# Fitting an antibody to the charged face of a GntR-type domain

A surface that mixes arginines and glutamates with exposed aromatic rings and a methionine poses an awkward problem: a binder has to cover the nonpolar groups while compensating any charges it takes out of water. The target here, an HTH gntR-type domain-containing protein from Phytohabitans rumicis, presented such a surface to an antibody Fv.

Target sequence: MITLGCRTEAPETPMPIPMGYREIAADLRTRIEGGEYKRGEPLPTYRELAALYSVGITTMQRAIRELMFEGLVVGRQGKHLYVTEDAAP

Starting Fv: VH: EVQLVESGGGLVQPGGSLRLSCAASGFTVSNDVMTWVRQAPGKGLEWVSYILTKGDRTYYADSVKGRFTISRDNSKNTLYLQMNSLRAEDTAVYYCARYIRRDDAIIMGVWGQGTLVTVSS VL: DIQMTQSPSSLSASVGDRVTITCQASQDIGIFLNWYQQKPGKAPKLLIYDASNLYTGVPSRFSGSGSGTDFTFTISSLQPEDIATYYCQQDFEPPLTFGQGTKVEIK

Modelled complex:
Amino acid sequence: MITLGCRTEAPETPMPIPMGYREIAADLRTRIEGGEYKRGEPLPTYRELAALYSVGITTMQRAIRELMFEGLVVGRQGKHLYVTEDAAP
Amino acid sequence: EVQLVESGGGLVQPGGSLRLSCAASGFTVSNDVMTWVRQAPGKGLEWVSYILTKGDRTYYADSVKGRFTISRDNSKNTLYLQMNSLRAEDTAVYYCARYIRRDDAIIMGVWGQGTLVTVSS
Amino acid sequence: DIQMTQSPSSLSASVGDRVTITCQASQDIGIFLNWYQQKPGKAPKLLIYDASNLYTGVPSRFSGSGSGTDFTFTISSLQPEDIATYYCQQDFEPPLTFGQGTKVEIK
Repeated sequence: MITLGCRTEAPETPMPIPMGYREIAADLRTRIEGGEYKRGEPLPTYRELAALYSVGITTMQRAIRELMFEGLVVGRQGKHLYVTEDAAP
Repeated sequence: EVQLVESGGGLVQPGGSLRLSCAASGFTVSNDVMTWVRQAPGKGLEWVSYILTKGDRTYYADSVKGRFTISRDNSKNTLYLQMNSLRAEDTAVYYCARYIRRDDAIIMGVWGQGTLVTVSS
Repeated sequence: DIQMTQSPSSLSASVGDRVTITCQASQDIGIFLNWYQQKPGKAPKLLIYDASNLYTGVPSRFSGSGSGTDFTFTISSLQPEDIATYYCQQDFEPPLTFGQGTKVEIK
């Protein structure tokens, strides 16, 4: 049975400090190195990642570009972003 | 002053090989993403390949994959493009370019003057 | 691959004229669109990066605008030294792709 709550007041949640693209890159690097996103598998789309980090597409692209230039992320023609299979340390 | 100077272009027969060089001064090639872009006579610009700083990971346009190899020699501060199994459609001026950082952007801000490769019988 | 379509392919204008070139991307590329100037026999020169930022040493008569898929490049007052071919280029994701170019001439 699904229960629907009728609260008009949300719990107090501190507004997160917006992450800069370097901080997002560092966080995503940690998640990749920790196995949350596996080698050779797709990452969420730019739009999905931007939503997860609560940033605009520009900030997210800059973060991904840092990881691409580090060799952790690759784009494939006509496909999504992927974690590279043999990321250099 | 930062400069890139390409060399090694020339006339080559189809199926032949050629190695292009891009000598850098004013910066160290190992610290930046380095790129090859080509332009066929009377045509637009086409990205060919780049080489990343970390682990020397390389990427290629589909049109050259398996035939061209980008590399660099840090002791000579030089970027290379080894071109094998050359075809007539590889005829172009080949430019090397360096990605630089401006504020938060990473952009191809430094270009060499190009070297002409002609593939013809 | 992201395809870039420039308009017009060529144009002719008088010194002092305002020149406008457009570029359309086949998908949303945010602001990641660069503009280059290329004179005959010379390498391309970066003029505008990230849609609207002037590169170092570029005269203020050059400008760019747009985001998403539609971008505009403007020369506010055409000078004789601006005779060149102009290219847009997406820098959102590989493979990097360029527009076909716009040749600008003086009447």

Numbering is sequential along each chain and follows no antibody scheme. Binder residues are labelled heavy or light, and all others belong to the target. All structures and outcomes were computed, and none was measured experimentally.

In the starting model, the heavy chain gathered around target F69 and reached across to Y21, while the light chain met Y46 and the helical residues T58, Q61, R62 and R65. A script chose the substitutions, building each variant on the best design so far, the incumbent.

## 1. Heavy V33→S/light I31→H

Heavy V33 in CDR-H1 rested against F69, and light I31 in CDR-L1 against T58. With the starting design as the baseline, the pair sharply lowered predicted affinity and was dropped. No reliable pose emerged, so the cost of replacing nonpolar contacts with polar side chains could only be suspected.

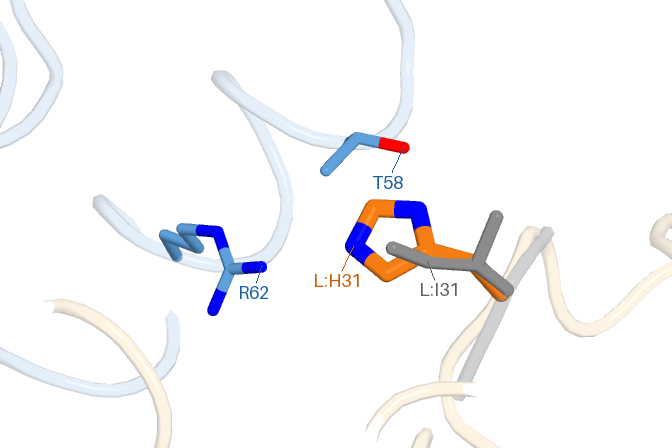
Light I31→H laid onto the earlier pose, with the old side chain gray, the new one orange, and target T58 and R62 blue. These views use one predicted model apiece and draw its polar contacts as dashes; only those that persist from model to model count as bonds in the text.

## 2. Light D50→E/light E93→Q

Light D50 in CDR-L2 formed a salt bridge with R62, while light E93 in CDR-L3 had no stable partner. Predicted affinity after these substitutions stood above that of the start, making this the incumbent. Light E50 kept the bridge and light Q93 settled against M68, although heavy Y50 eased off F69. A neutral amide may have suited the methionine better, or the longer acid may have reached R62 more comfortably.

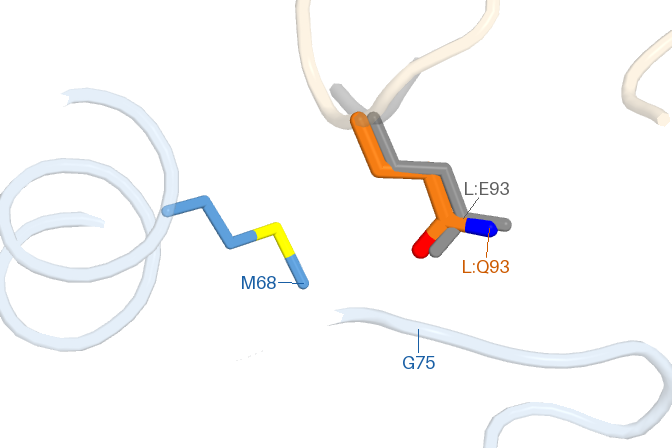
Light E93→Q near target M68 and G75, with the old binder laid onto the new pose.

## 3. Heavy Y99→F

Heavy Y99 in CDR-H3 lay against F69. For the removal of its hydroxyl, the model expected binding to rise, and the substitution was carried forward. Heavy F99 made the same contact, so the gain probably came from keeping the ring without having to desolvate a polar group.

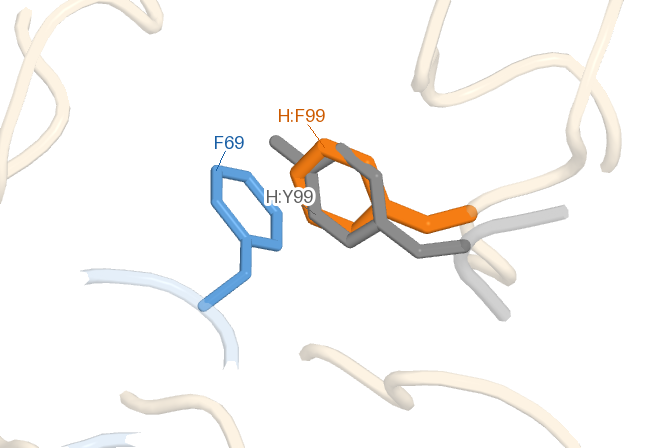
Heavy Y99→F beside target F69.

## 4. Heavy R57→L/heavy Y59→L

In CDR-H2, heavy R57 lay against G71 and held D86 through a salt bridge and a hydrogen bond to its backbone. Heavy Y59 grazed V73, V74 and T84. When modelled, the double substitution appeared to impair binding severely, and it was discarded. The pose shifted, with heavy L57 retaining only packing and heavy L59 finding no lasting contact. The lost charge and hydrogen bond were plausible causes, though either site could have contributed.

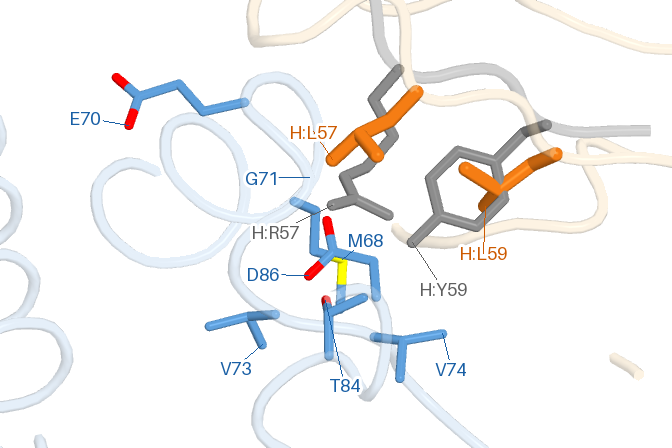
Heavy R57→L/heavy Y59→L near target G71, V73, V74, T84 and D86.

## 5. Heavy L52→H/light D28→S

Heavy L52 in CDR-H2 contacted F69, and light D28 in CDR-L1 brushed Q61. With both substitutions in place, the Fv was predicted to bind about as before, so the incumbent stayed. Heavy H52 lay against E70 and light S28 skimmed K79. Heavy Y50 regained F69 as heavy I106 lost it, one of several exchanges that may have cancelled out.

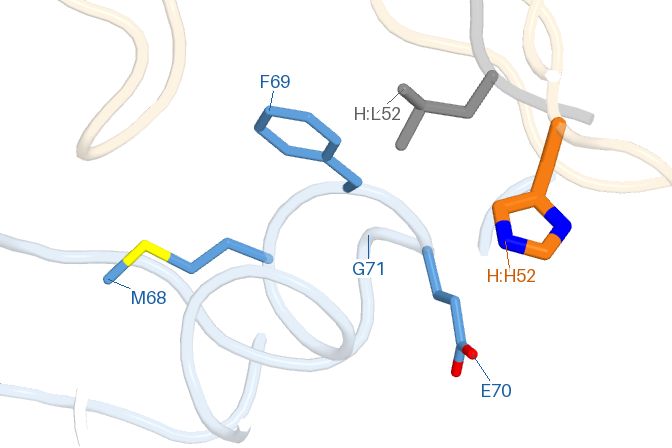
Heavy L52→H beside target F69 and E70.

## 6. Heavy R57→E

This substitution reversed the charge of the side chain that engaged G71 and D86. Relative to the incumbent, it greatly lowered computed affinity and was not kept. Heavy E57 made only glancing contact with E70 and G71, and the hold on D86 was gone. A carboxylate was probably repelled by a region that already carried the acids E70 and D86.

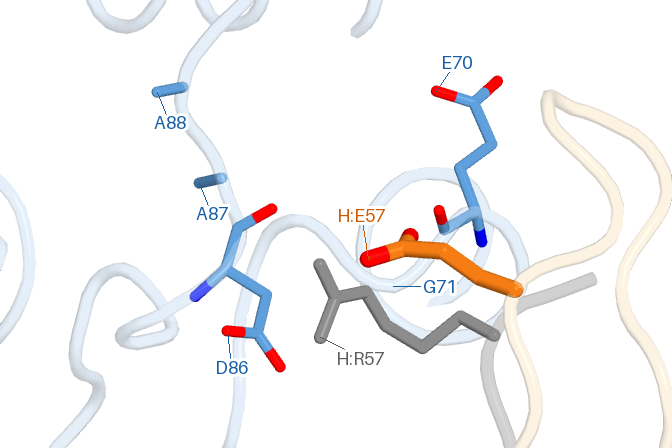
Heavy R57→E near target E70, G71 and D86.

## 7. Heavy D104→S/light F92→S

Heavy D104 in CDR-H3 packed and hydrogen-bonded with Y21 and R62, while light F92 in CDR-L3 leaned on Y46 and Q61. Predicted affinity with the two serines stood below that of the incumbent, which remained. Heavy S104 held both partners through backbone hydrogen bonds but no longer packed against Y21, and light S92 only grazed R65, M68 and F69. Serine may have covered too little surface at either site.

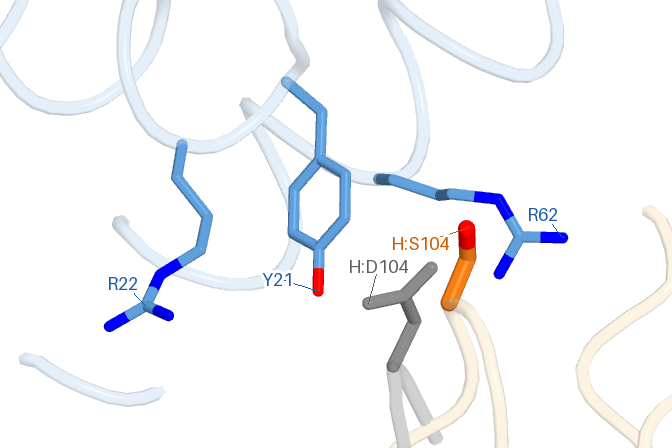
Heavy D104→S with target Y21, R22 and R62.

## 8. Light D28→N

Light D28 sat at the rim, just within reach of Q61. For the change from acid to amide, the model expected binding to fall, and aspartate was retained. Light N28 touched Q61 just as faintly, and light Q27 gained a hydrogen bond to the G78 backbone. These contacts did not explain the loss.

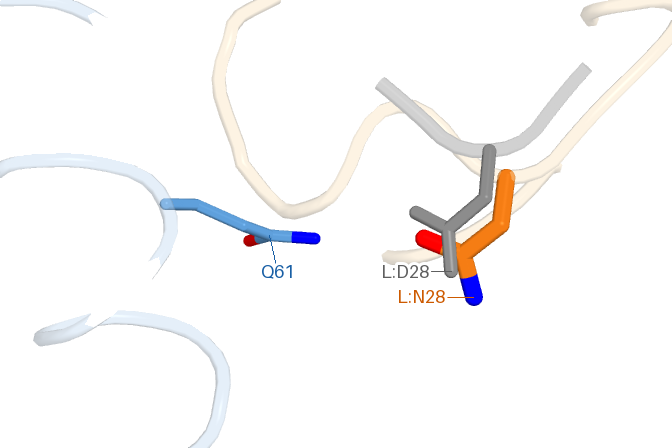
Light D28→N near target Q61.

## 9. Heavy G55→N

Heavy G55 in CDR-H2 had only a marginal contact with P89. The modelled asparagine appeared to leave binding essentially unaffected and was not adopted. Heavy N55 brushed E70, and light P94 gained M68, while heavy D104 lost its hydrogen bond to Y21 and heavy I106 slipped off F69. The new side chain was perhaps too peripheral to matter.

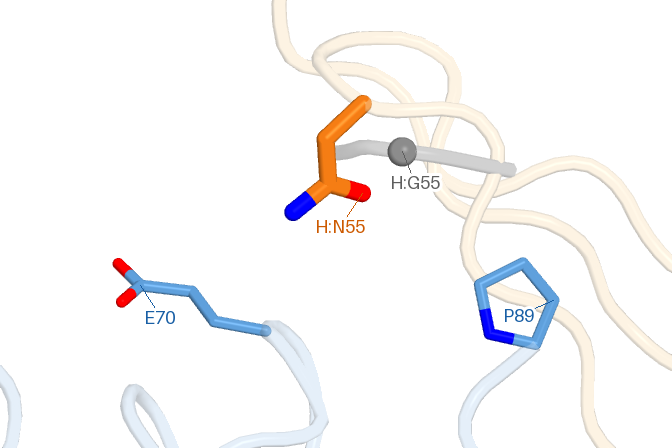
Heavy G55→N with target E70 and P89.

## 10. Heavy R57→K

Lysine preserved the charge of the arginine that touched G71 and bridged to D86. Once it was installed, the Fv was predicted to bind more tightly, and this variant became the incumbent. Heavy K57 gave up D86, stayed against G71 and hydrogen-bonded to that residue's backbone. Taken with the leucine and glutamate variants, this suggested that a cationic hydrogen-bond donor mattered more than the particular salt bridge.

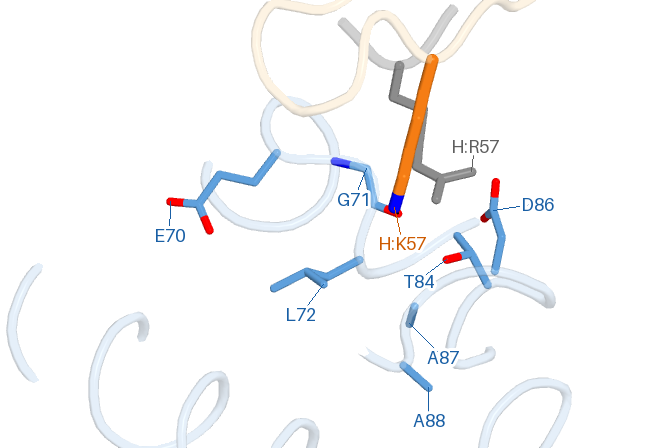
Heavy R57→K among target E70, G71, L72 and D86.

## 11. Heavy Y50→F/light G30→Y/light F32→V

Heavy Y50 in CDR-H2 skimmed F69. In CDR-L1, light G30 grazed Q61 and light F32 spanned Q61, R62 and R65. Against the incumbent, the trio lowered predicted affinity steeply and was set aside. Light Y30 reached Y46 and I57, but light V32 kept only Q61, heavy F50 had no steady partner, and light I31 and light Q93 left T58 and M68. Removing the ring from the arginines was a likely cost, though it was not tested alone.

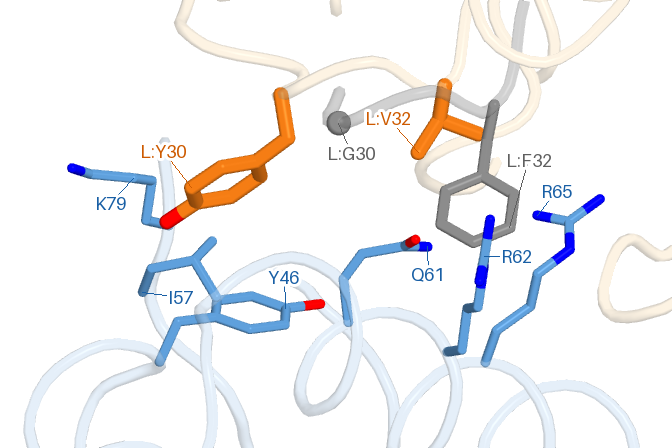
Light G30→Y/light F32→V with target Y46, I57, Q61, R62 and R65.

## 12. Light F92→R

Light F92 rested on Y46 and Q61. Computed affinity after the change to arginine stood below that of the incumbent, so phenylalanine stayed. Light R92 traded that packing for a hydrogen bond to Y46 and contact with M68, and elsewhere heavy R101 lost its bridge to E66. A flexible cation close to R65 was probably a poor replacement for a nonpolar ring.

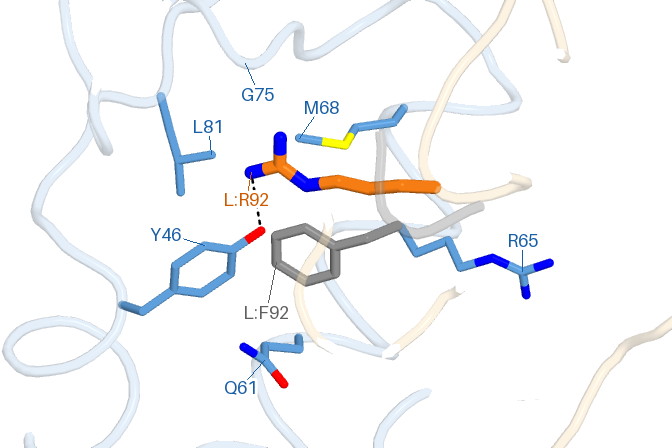
Light F92→R among target Y46, Q61, R65 and M68.

## 13. Light I31→W/light D91→G

Light I31 touched T58, and light D91 in CDR-L3 held R65 by a salt bridge and a backbone hydrogen bond. For this pair, the model expected binding to fall a long way, and neither was kept. Light W31 spread over T58, Q61 and R62, but light G91 retained only the backbone bond, and light F92 left Y46 and Q61. Depriving R65 of its counterion may have been costly, as may the bulk of the tryptophan.

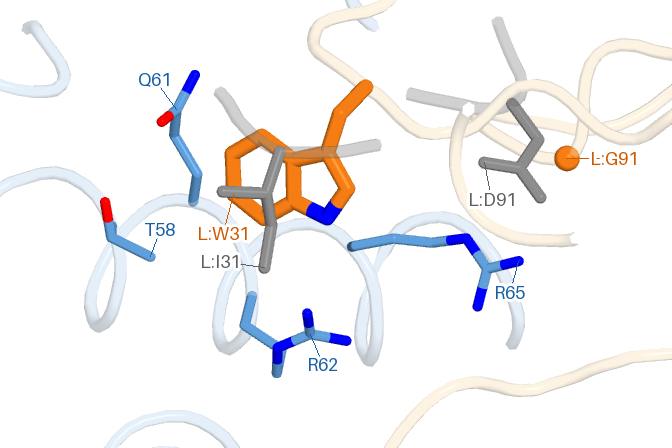
Light I31→W/light D91→G with target T58, Q61, R62 and R65.

## 14. Heavy Y50→K/heavy F99→G/heavy D104→E

Heavy Y50 brushed F69, heavy F99 packed against it, and heavy D104 engaged Y21 and R62. In the model, the combination appeared to impair binding badly, leaving the incumbent in place. The pose moved, and although heavy K50 reached F69, heavy G99 lost contact and heavy E104 landed near E66 and E70. Both the missing ring and repulsion among the acids could have contributed.

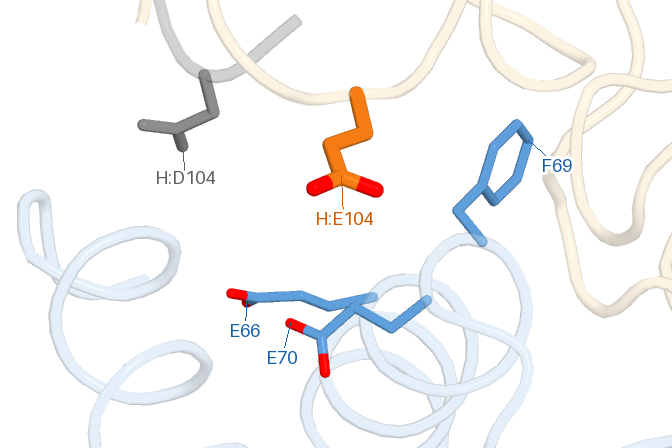
Heavy D104→E near target E66, F69 and E70, with the old binder laid onto the new pose.

## 15. Light F92→Y

This substitution added a hydroxyl to the ring lying against Y46 and Q61. With it, the Fv was predicted to bind far more loosely, and the variant was dropped. Light Y92 kept the packing and even hydrogen-bonded to Y46, so the contacts did not account for the result. The hydroxyl may have cost more to desolvate than the bond returned.

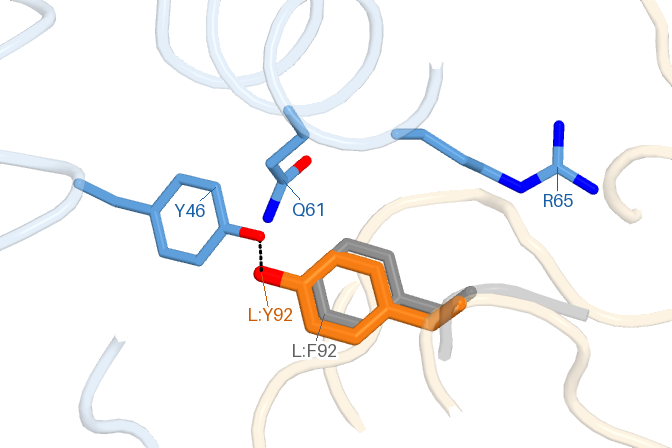
Light F92→Y with target Y46, Q61 and R65.

## 16. Heavy R101→Y/light F92→L/light Q93→R

Heavy R101 in CDR-H3 bridged to E66 while sitting near the like charge of R22. Light F92 covered Y46 and Q61, and light Q93 touched M68. Compared with the incumbent, these substitutions greatly reduced predicted affinity and were discarded. Heavy Y101 lay against R22 and light R93 kept M68, but light L92 merely skimmed R65 and M68. Lost aromatic packing would fit the earlier variants, although the missing E66 bridge was another candidate.

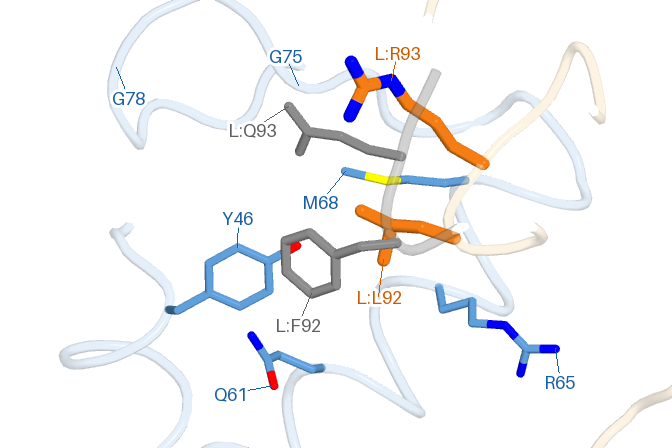
Light F92→L/light Q93→R near target Y46, Q61, R65 and M68.

## 17. Heavy D104→L/heavy I106→S/light I29→V

Heavy D104 packed and hydrogen-bonded with Y21 and R62. Heavy I106, also in CDR-H3, touched F69 and made a backbone hydrogen bond with R65, while light I29 in CDR-L1 had no stable contact. Predicted affinity after the three substitutions stood above that of the incumbent, and all were carried forward.

Heavy L104 kept the packing and the backbone bond to R62, heavy S106 kept only the bond to R65, and light V29 remained off the target. Light F92 extended onto R65 and M68 and heavy K57 bonded to the E70 backbone, although heavy R101 lost E66. Leucine may have suited the Y21 ring and the aliphatic stem of R62, but no single substitution could be credited.

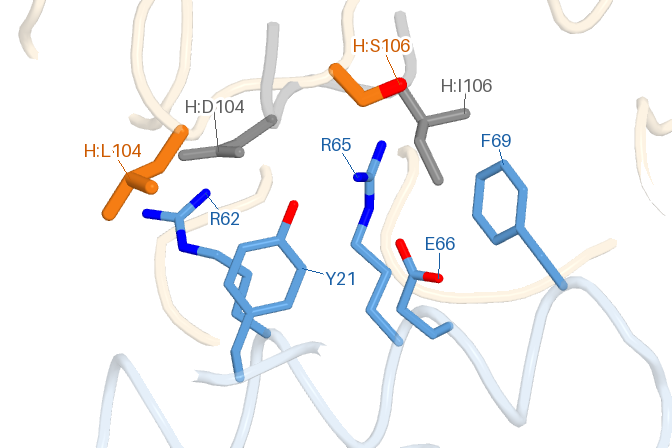
Heavy D104→L/heavy I106→S with target Y21, R62, R65 and F69.

## 18. Heavy S106→W/light Q27→L/light D28→S

Heavy S106 made its backbone bond with R65. In CDR-L1, light Q27 bonded to the G75 backbone and lay against R76, and light D28 grazed Y46 and Q61. For this set, the model expected binding to fall sharply, and the incumbent held.

Heavy W106 added packing against R65, E66 and F69 and a hydrogen bond to E66. However, light L27 touched only G78, light S28 lost contact, light F92 withdrew from R65 and M68, and heavy K57 lost its E70 bond. The indole may have displaced neighbouring contacts, or the loss may have come from the light-chain substitutions.

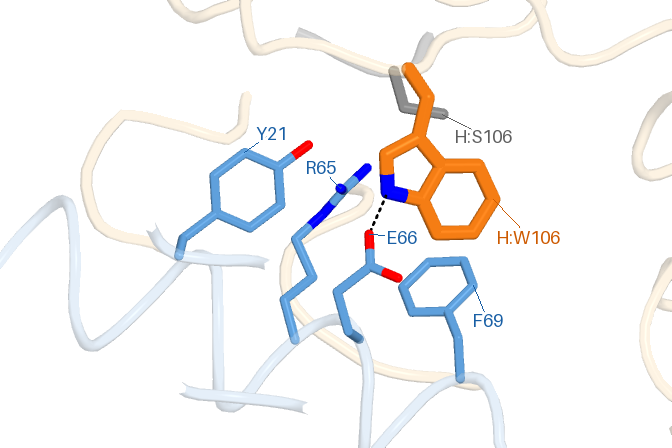
Heavy S106→W among target Y21, R65, E66 and F69.

## The final design

The best design was variant 17, which was predicted to bind far better than the start. It carried heavy R57→K/Y99→F/D104→L/I106→S and light I29→V/D50→E/E93→Q, and its interface was modelled with confidence.

Final Fv: VH: EVQLVESGGGLVQPGGSLRLSCAASGFTVSNDVMTWVRQAPGKGLEWVSYILTKGDKTYYADSVKGRFTISRDNSKNTLYLQMNSLRAEDTAVYYCARFIRRDLASIMGVWGQGTLVTVSS VL: DIQMTQSPSSLSASVGDRVTITCQASQDVGIFLNWYQQKPGKAPKLLIYEASNLYTGVPSRFSGSGSGTDFTFTISSLQPEDIATYYCQQDFQPPLTFGQGTKVEIK

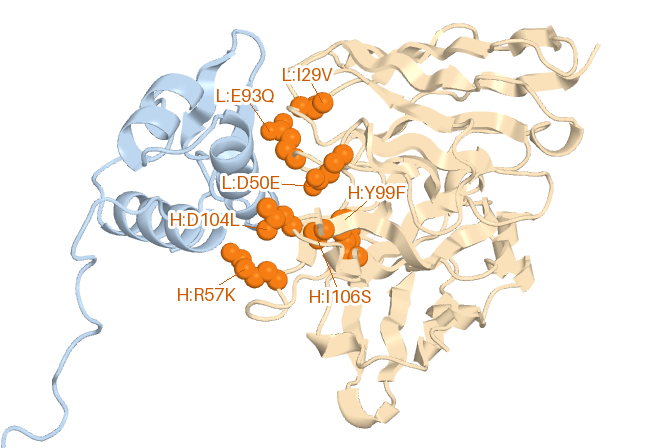
The final complex, with the target pale blue, the binder pale orange and the side chains that differ from the start as orange spheres.

## What this target wants from a binder

The predictions favored nonpolar cover for the target's exposed rings. Phenylalanine outperformed tyrosine both at heavy 99, against F69, and at light 92, against Y46 and Q61, and every variant that replaced light F92 fared worse. Heavy Y50, heavy L52, light P94 and light L96 completed the enclosure of F69.

The favored designs also matched charge locally. Acids at light 50 and light 91 paired with R62 and R65, with light F32 lying across both arginines. Near the acidic E70 and D86, heavy 57 did best with a cation, especially lysine. Glutamate at light 50, glutamine at light 93 beside M68, leucine at heavy 104 against Y21 and serine at heavy 106 were supported only in combination with other changes.

The predictions argued against an acid at heavy 57, polar groups at light 92 and asparagine at light 28. With less certainty, they disfavored removing the ring at light 32 or heavy 99, or the acid at light 91. Added contacts alone were a poor guide, since the variants that brought large aromatics to light 30, light 31 or heavy 106 all touched more of the target at those sites yet had much weaker predicted binding.